Side-chain swaps in a minibinder against a DNA repair methyltransferase

A leucine lay at the middle of the site, on a target helix lined with acidic residues and flanked by loops. The target was methylated-DNA--protein-cysteine methyltransferase from Bacillota, and the binder was a helical protein of 92 residues. All structures and changes in binding described here were computed, and none was measured.

Target sequence: MIEYAFYDFEFGILEIGYTNTAVVLLKPVEKIDADNKPSALSDLAFEQVCEYLKGHRKTFDFPYELHGTDFQKKVWDALRRIPYGETRTYKEIAGAVGNPKASRAVGMANNKNPLIIVVPCHRVIGANGNLVGYAGGLDMKKALLELERKEVW

Starting binder: MSREERRDEETEAVLDKAQFLLDRFRELIRERRAARSPEELERAAKRVRMYAEVLSEQLRQLENEADEFTPANRRRLRRLIREFERALEEAQ

Predicted starting complex, target first:
């Protein structure tokens, strides 16, 4: 059974979906359209997101699970290996998952990311450095990249 | 793989997660002890409290399901609970 909690944050409303043992969903939403049931687990996940947004956290250690197809999970695992403050192109990620011709499919998997920020889909950019697509919108993607560059410089 | 073996593997995976949380909880207690300012202490204490709440809830949920565990997994759960209780005492 998945329960949901909703939190205000600087980019709107953050929805956190969780089971008894793990967070399974973390995404921005435009409105609350389910029962709001905060728990110790959802509060911990939100606190770590807040610490990240303040520049005080670079990694996450609350329990979570990534559910998806085998290809999606390969992509999300490759995203998690992108160091804080760095970026990769869609083509580079396609190569990392063993299918260098799969850039479009990588972009689709990137957009299906169930846990934004924790799985850092904002760190994947176009070949010319262009920001292309992001589940939380391009303004959020730009803000997260700027946050990470500021904390590395 | 039989249904019973699959359930046993799922239970072992959940116990692995609880062990990971307990290990992190112990690390956070040590970080709190090492805090060097009132601000660091407050942040560390908050993290300790938040992990304690998550662990308490997850161990309670596992305890409610323990009748369905193998004897080995039930013993492992009891050990986790004892270790958590000891860590809570040390955190006071």
């Amino acid at each position: 059974m998945i329960e949901y909690a909703f939190y205000d944050f600087e980019f709107g409303i953050l929805e956190i979906g969780y089971t008894n043992t793990a967070v399974v969903l973390l995404k921005p939403v435009e409105k609350i359209d389910a029962d709001n049931k905060p728990s110790a687990l959802s509060d911990l996940a939100f606190e770590q997101v807040c610490e990240y947004l303040k520049g005080h956290r670079k990694t996450f250690d609350f329990p979570y699970e990534l559910h998806g197809t085998d290809f999606q999970k390969k992509v999300w695992d490759a995203l998690r290996r992108i160091p804080y403050g760095e970026t990769r192109t869609y083509k580079e990620i396609a190569g990392a998952v063993g299918n260098p011709k799969a850039s479009r499919a990588v972009g689709m998997a990137n957009n299906k990311n169930p846990l934004i920020i924790v799985v850092p889909c904002h760190r994947v950019i176009g070949a010319n450095g262009n920001l292309v697509g992001y589940a939380g919108g391009l303004d959020m993607k730009k803000a997260l990249l700027e946050l990470e560059r500021k904390e590395v410089w | 793989m039989s249904r019973e073996e699959r359930r046993d593997e799922e239970t072992e995976a959940v116990l692995d997660k609880a062990q990971f949380l307990l290990d992190r909880f112990r690390e956070l207690i040590r970080e709190r002890r090492a805090a060097r300012s009132p601000e660091e202490l407050e942040r560390a204490a908050k993290r300790v409290r938040m992990y304690a709440e998550v662990l308490s809830e997850q161990l309670r949920q596992l305890e409610n399901e323990a009748d369905e565990f193998t004897p080995a997994n039930r013993r492992r759960l009891r050990r986790l609970i004892r270790e958590f209780e000891r860590a809570l005492e040390e955190a006071q």

In the starting model, the binder's second helix lay along the target helix, with binder Met50, Tyr51 and Val54 gathered around target Leu44. Its first helix crossed the target loops bearing Thr21, Asp61, Pro63 and Glu65. Each variant was made from the best design so far, called the reference, and compared with it. Swaps always refer to binder residues.

The annotation for L21F, K46L and Y51K together was strongly affinity-reducing in the prediction. Binder Leu21 had rested on target Pro63, binder Lys46 had formed a salt bridge with target Glu47, and binder Tyr51 had covered target Leu44 while hydrogen-bonding to Gln48 and Asp61. The variant could not be placed reliably, and no single swap could be blamed.

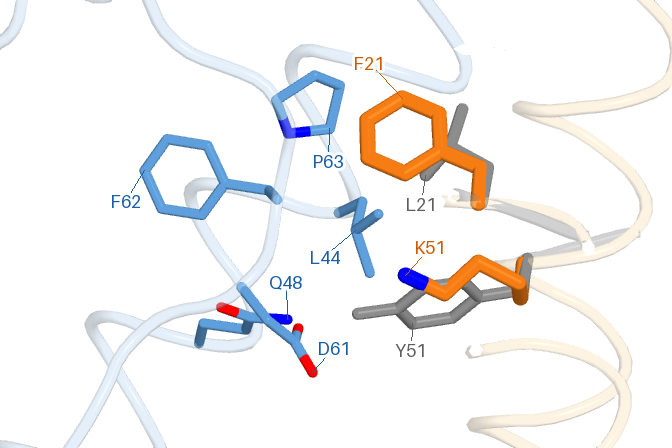
Y51K and L21F laid onto the earlier pose near target Leu44, Gln48, Asp61 and Pro63, with old side chains gray, new ones orange and target residues blue. The close-ups each come from a single predicted structure, whose polar contacts are dashed; a bond that most other predictions lack is treated as absent in the text.

Basically, R47H pushed predicted binding nowhere. Binder Arg47, on the second helix, had paired with target Glu51 but also sat near the like charge of target Arg57. Histidine lay against Glu51 and hydrogen-bonded to it, so the lost salt bridge may have been offset by the new contact and reduced repulsion. The reference stayed.

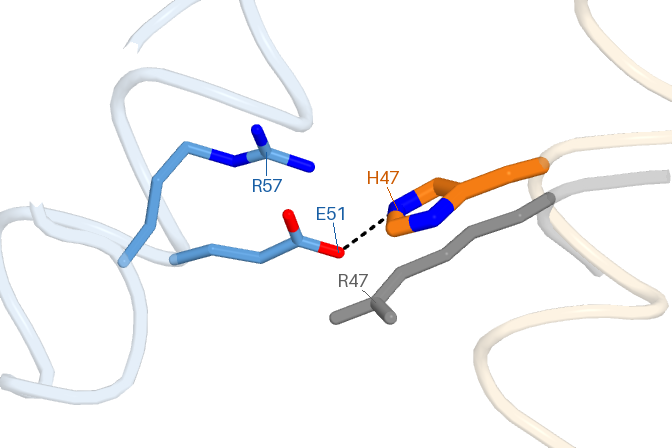
R47H beside target Glu51 and Arg57.

As for V14Q, V54A and R86A, the binder ended up binding far worse in the model, with no dependable pose. Binder Val14 had touched target Thr21, and binder Val54 had nestled among target Ala40, Leu41 and Leu44. Arg86, on the binder's third helix, had no lasting target contact. Lost nonpolar packing was a plausible cause, though the swaps were not separated here.

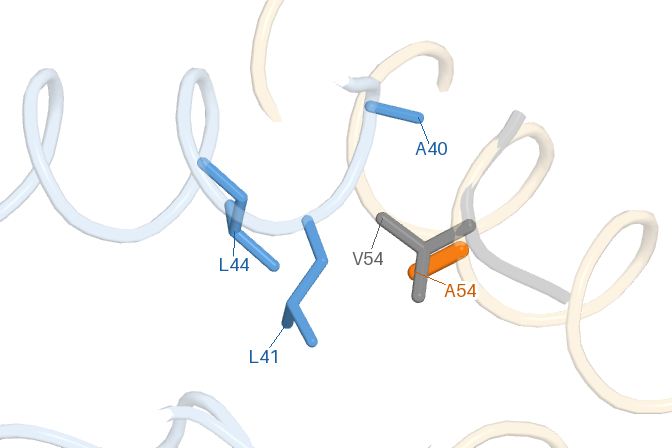
V54A laid onto the earlier pose near target Ala40, Leu41 and Leu44.

Under R24Y, Y51V and V54I, predicted affinity went down sharply. The swaps removed binder Arg24's salt bridge to target Asp61, took away the hydrogen-bonding ring at binder position 51, and added bulk against target Ala40, Leu41 and Leu44. No trustworthy pose remained to show which mattered.

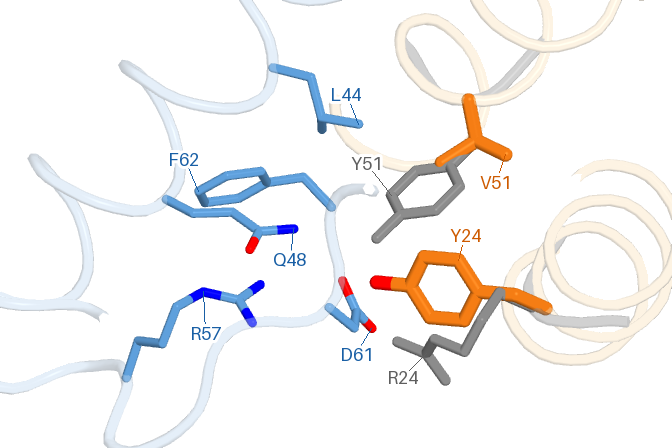
R24Y and Y51V laid onto the earlier pose near target Leu44, Gln48 and Asp61.

The summary for Y51V alone was a predicted improvement, and the variant became the reference. Valine gave up the tyrosine's hydrogen bonds to target Gln48 and Asp61 but still rested on Leu44. This suggested that nonpolar cover mattered more than those bonds, although the contacts did not explain the gain itself. The preceding setback evidently required R24Y, V54I or both.

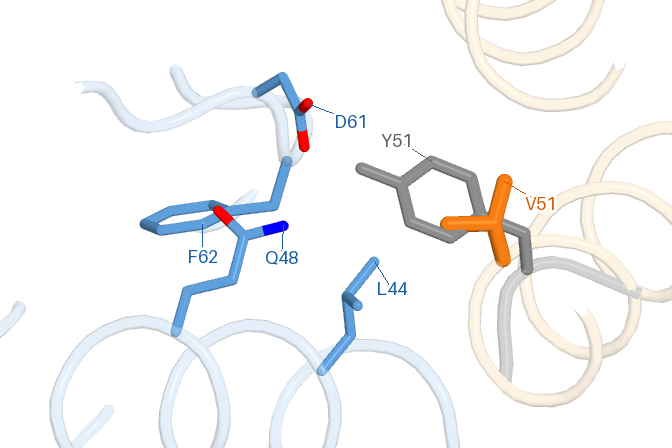
Y51V among target Leu44, Gln48, Asp61 and Phe62.

For V54A alone, the computed annotation was strongly affinity-reducing. Binder Val54 had filled the space between target Ala40, Leu41 and Leu44, and with alanine the binder had no reliable placement. A lone methyl group was probably too short for this hydrophobic patch.

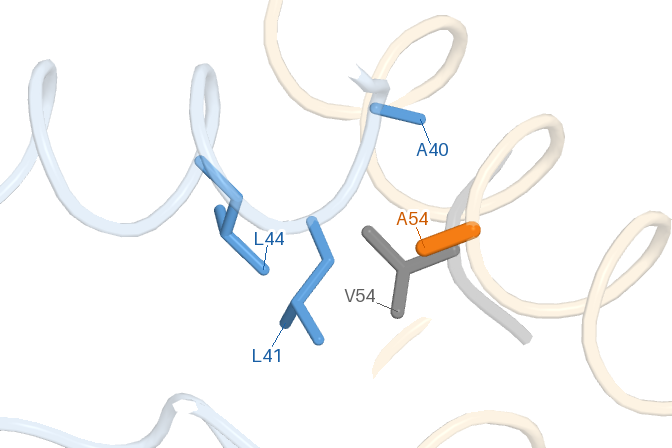
V54A facing target Ala40, Leu41 and Leu44.

Basically, R47Y pushed modelled binding upward, and it was carried forward. Where arginine had offered a salt bridge, tyrosine spread across target Leu44, Glu47, Gln48 and Glu51 and hydrogen-bonded to Glu51. Binder Arg43 took over the salt bridge, along with the proximity to target Arg57, and binder Lys17 gained contact with target Thr21. Since histidine had also offered a hydrogen bond without a gain, the broader ring coverage was the likelier advantage.

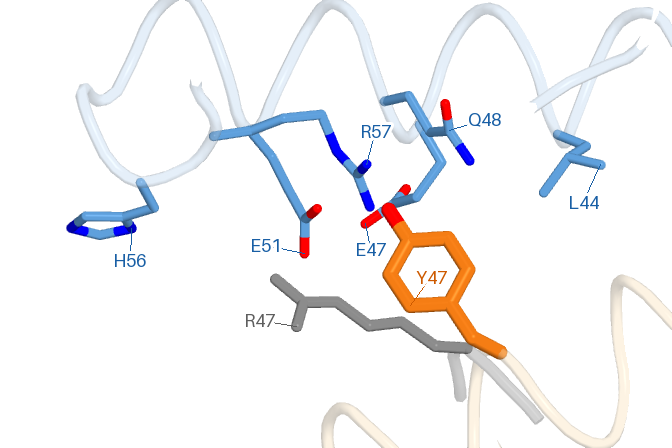
R47Y beside target Leu44, Glu47, Gln48, Glu51 and Arg57.

With V14K, K46F and L62A, the binder was predicted to end up binding far worse. They put a charge beside target Thr21, removed the salt bridge to target Glu47, and shortened binder Leu62, which had no consistent target contact. The pose became too uncertain to assign a cause.

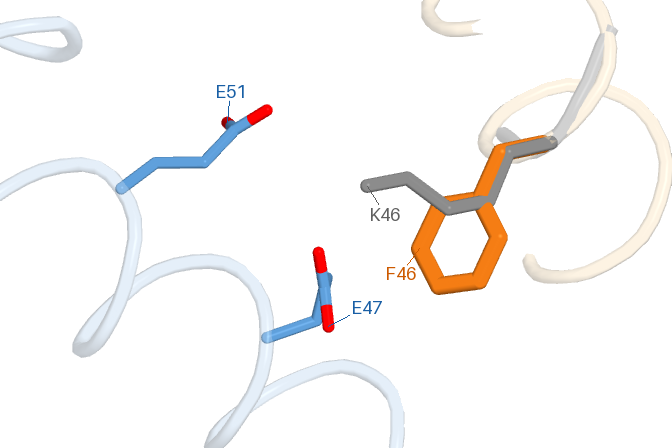
K46F laid onto the earlier pose near target Glu47 and Glu51.

Under K17N, computed affinity went down. Binder Lys17, on the first helix, had reached target Thr21 and Ala22 and formed a salt bridge with Glu65. The shorter, neutral asparagine touched only target Pro63. Binder Phe20 gained contact with target Phe62, but in this setting that apparently did not repay the loss.

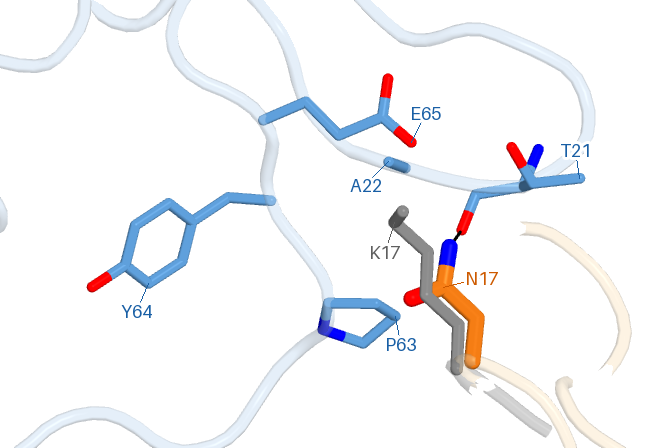
K17N near target Thr21, Ala22, Pro63 and Glu65.

The summary for V54A, retried on the reference containing Tyr47, was a predicted setback. This time a pose held, and alanine touched target Ala40 while missing Leu41 and Leu44, which supported the idea that it was too short. Binder Phe20 and Gln58 gained contacts with target Phe62 and Thr21, while binder Lys17 and Glu53 lost theirs with target Ala22 and Ala40.

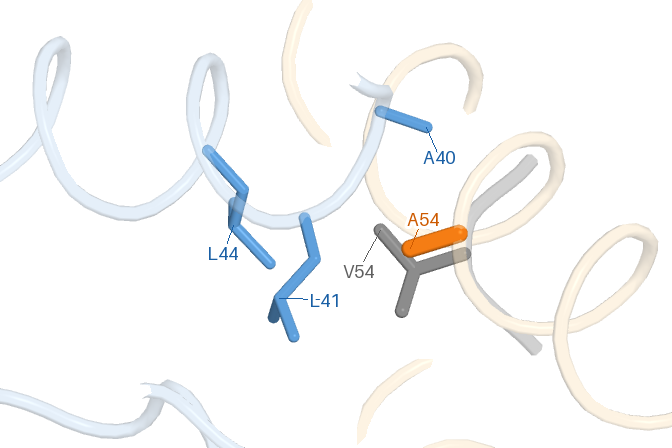
V54A near target Ala40, Leu41 and Leu44.

R24K was annotated as affinity-neutral in the model. Like arginine, lysine reached from the binder's first helix to lie against target Asp61 and form a salt bridge. Either long, positive side chain seemed to serve, and the reference kept Arg24.

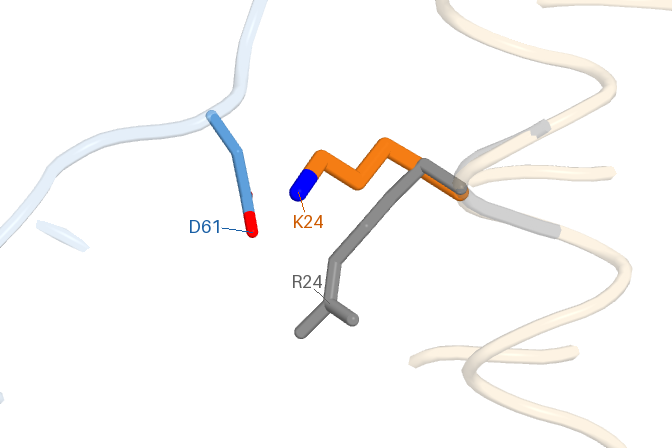
R24K beside target Asp61.

Basically, K46H, E53D and Q61V together pushed predicted binding downward. On the binder's second helix, His46 lost the salt bridge and only grazed target Glu47, Asp53 scarcely reached target Ala40, and Val61 kept contact with target Asn20. Target Thr21 traded contact with binder Lys17 for contact with binder Gln58. Shorter reach and lost charge pairing may both have contributed.

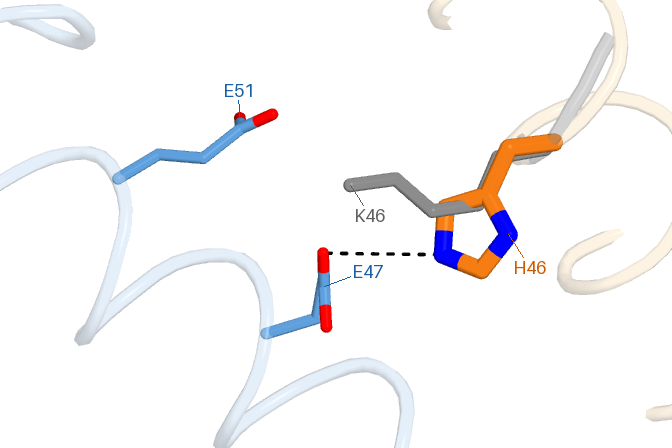
K46H near target Glu47 and Glu51.

As for R24Q, the modelled binder ended up binding far worse. Glutamine still lay against target Asp61 but could form no salt bridge, and binder Glu53 lost contact with target Ala40. Set beside the lysine result, this pointed to charge as the useful property.

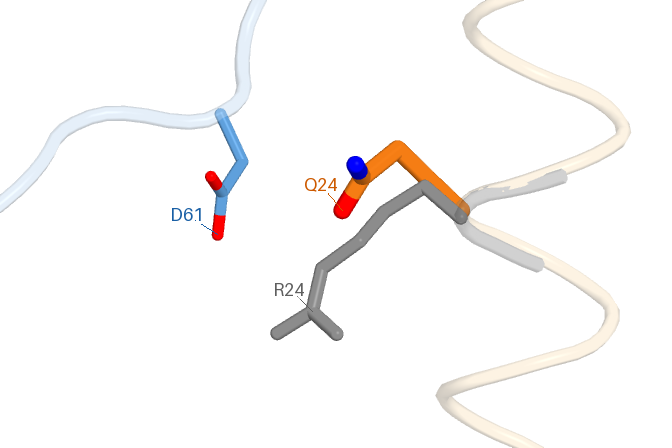
R24Q beside target Asp61.

Under R24V, predicted affinity went down. Valine likewise touched target Asp61 without a salt bridge, again consistent with a need for positive charge. Binder Phe20 gained contact with target Phe62, which might explain why the loss was smaller than with glutamine.

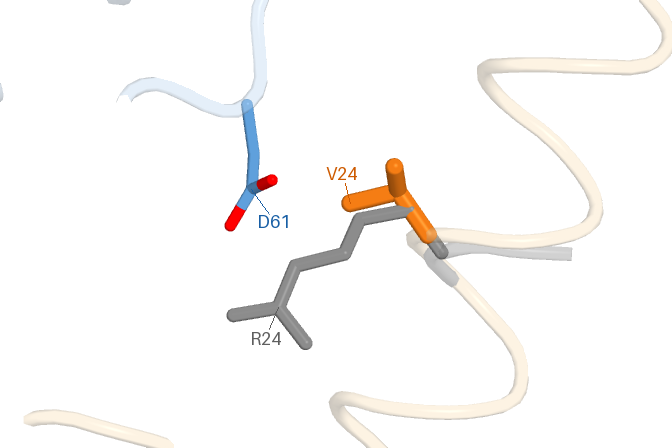
R24V beside target Asp61.

The summary for V51A was a large predicted setback. Binder Val51 had rested on target Leu44, and the alanine variant had no credible pose. Both valine and tyrosine had covered that leucine, so the position seemed to need more nonpolar bulk than a methyl group.

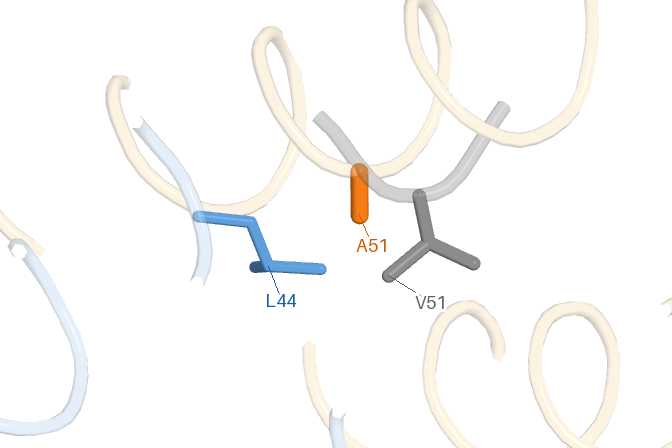
V51A facing target Leu44.

The annotation for K17F was strongly affinity-reducing, as computed. Phenylalanine touched target Thr21 and Pro63 but gave up lysine's contact with Ala22 and its salt bridge to Glu65. Binder Gln58 also lost its hydrogen bond to the target Thr21 backbone, and binder Gln61 came away from target Asn20. The bulky ring may have disturbed the fit along this polar loop.

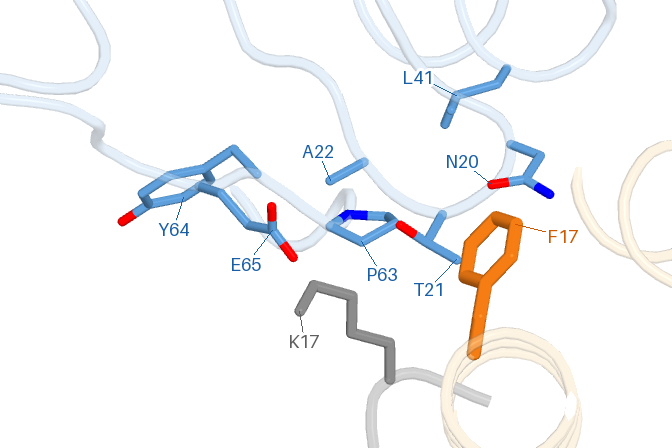
K17F near target Asn20, Thr21, Pro63 and Glu65.

Basically, A13Q, K17N and Q58A together pushed predicted binding upward, and all were carried forward. Binder Gln13 reached target Glu65, where alanine had made no regular contact. In place of lysine's salt bridge, binder Asn17 hydrogen-bonded to target Thr21 and Glu65 and lay against Thr21 and Pro63. Binder Ala58 lost glutamine's backbone hydrogen bond and only brushed target Asn20 and Thr21, while binder Phe20 met target Phe62. K17N alone had fared worse and made neither hydrogen bond, so its companions may have let it settle differently.

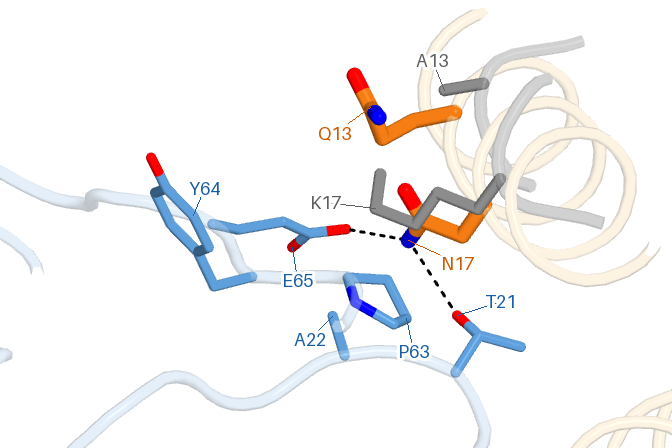
K17N and A13Q near target Thr21, Pro63 and Glu65.

As for V14Q, A34E and V51Y, the binder ended up binding better in the prediction, and this variant became the reference. Binder Gln14 touched target Thr21 as valine had, and binder position 34 stayed clear of the target. The restored binder Tyr51 covered target Leu44 and hydrogen-bonded to Gln48 and to both the side chain and backbone of Asp61. Binder Leu62 now met target Thr21, and binder Glu65 hydrogen-bonded to target Asn20. Valine had earlier outperformed tyrosine, so either the changed surroundings now suited the ring or the other swaps supplied the gain.

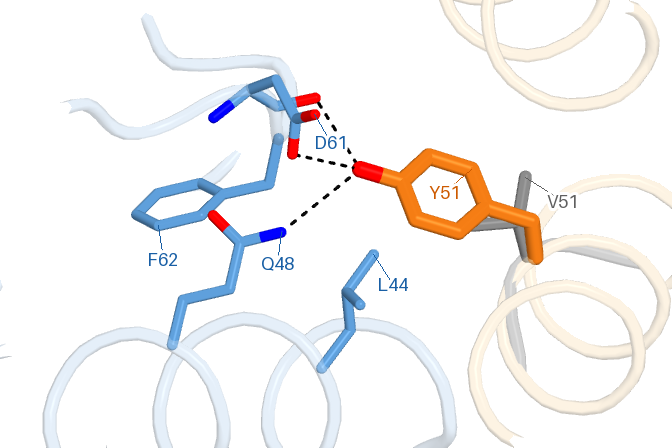
V51Y among target Leu44, Gln48, Asp61 and Phe62.

That variant was the best overall, with a confidently modelled interface and far better predicted binding than the start. It retained A13Q, V14Q, K17N, A34E, R47Y and Q58A, with position 51 back at tyrosine.

Final binder: MSREERRDEETEQQLDNAQFLLDRFRELIRERREARSPEELERAAKYVRMYAEVLSEALRQLENEADEFTPANRRRLRRLIREFERALEEAQ

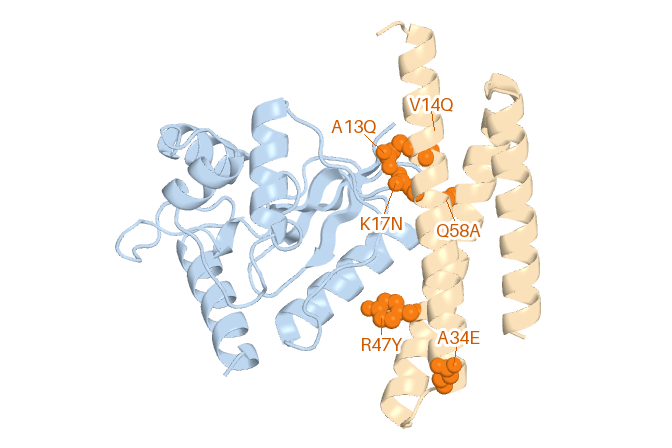
The whole final complex, with the target pale blue, the binder pale orange and side chains that differ from the start as orange spheres.

For this target, the predictions favored nonpolar cover around its Leu44: valine at binder position 54, valine or tyrosine at 51 depending on context, and tyrosine at 47, which also hydrogen-bonded to target Glu51. They favored arginine or lysine at binder position 24, opposite target Asp61. Binder Lys46 paired with target Glu47, and every variant replacing it fared worse, though it was never changed alone.

Between target Thr21 and Glu65, the predictions favored a polar residue able to engage the glutamate from binder position 17, either lysine or, alongside Gln13 and Ala58, asparagine. They argued against alanine at binder positions 51 and 54, an uncharged residue at 24, and phenylalanine at 17.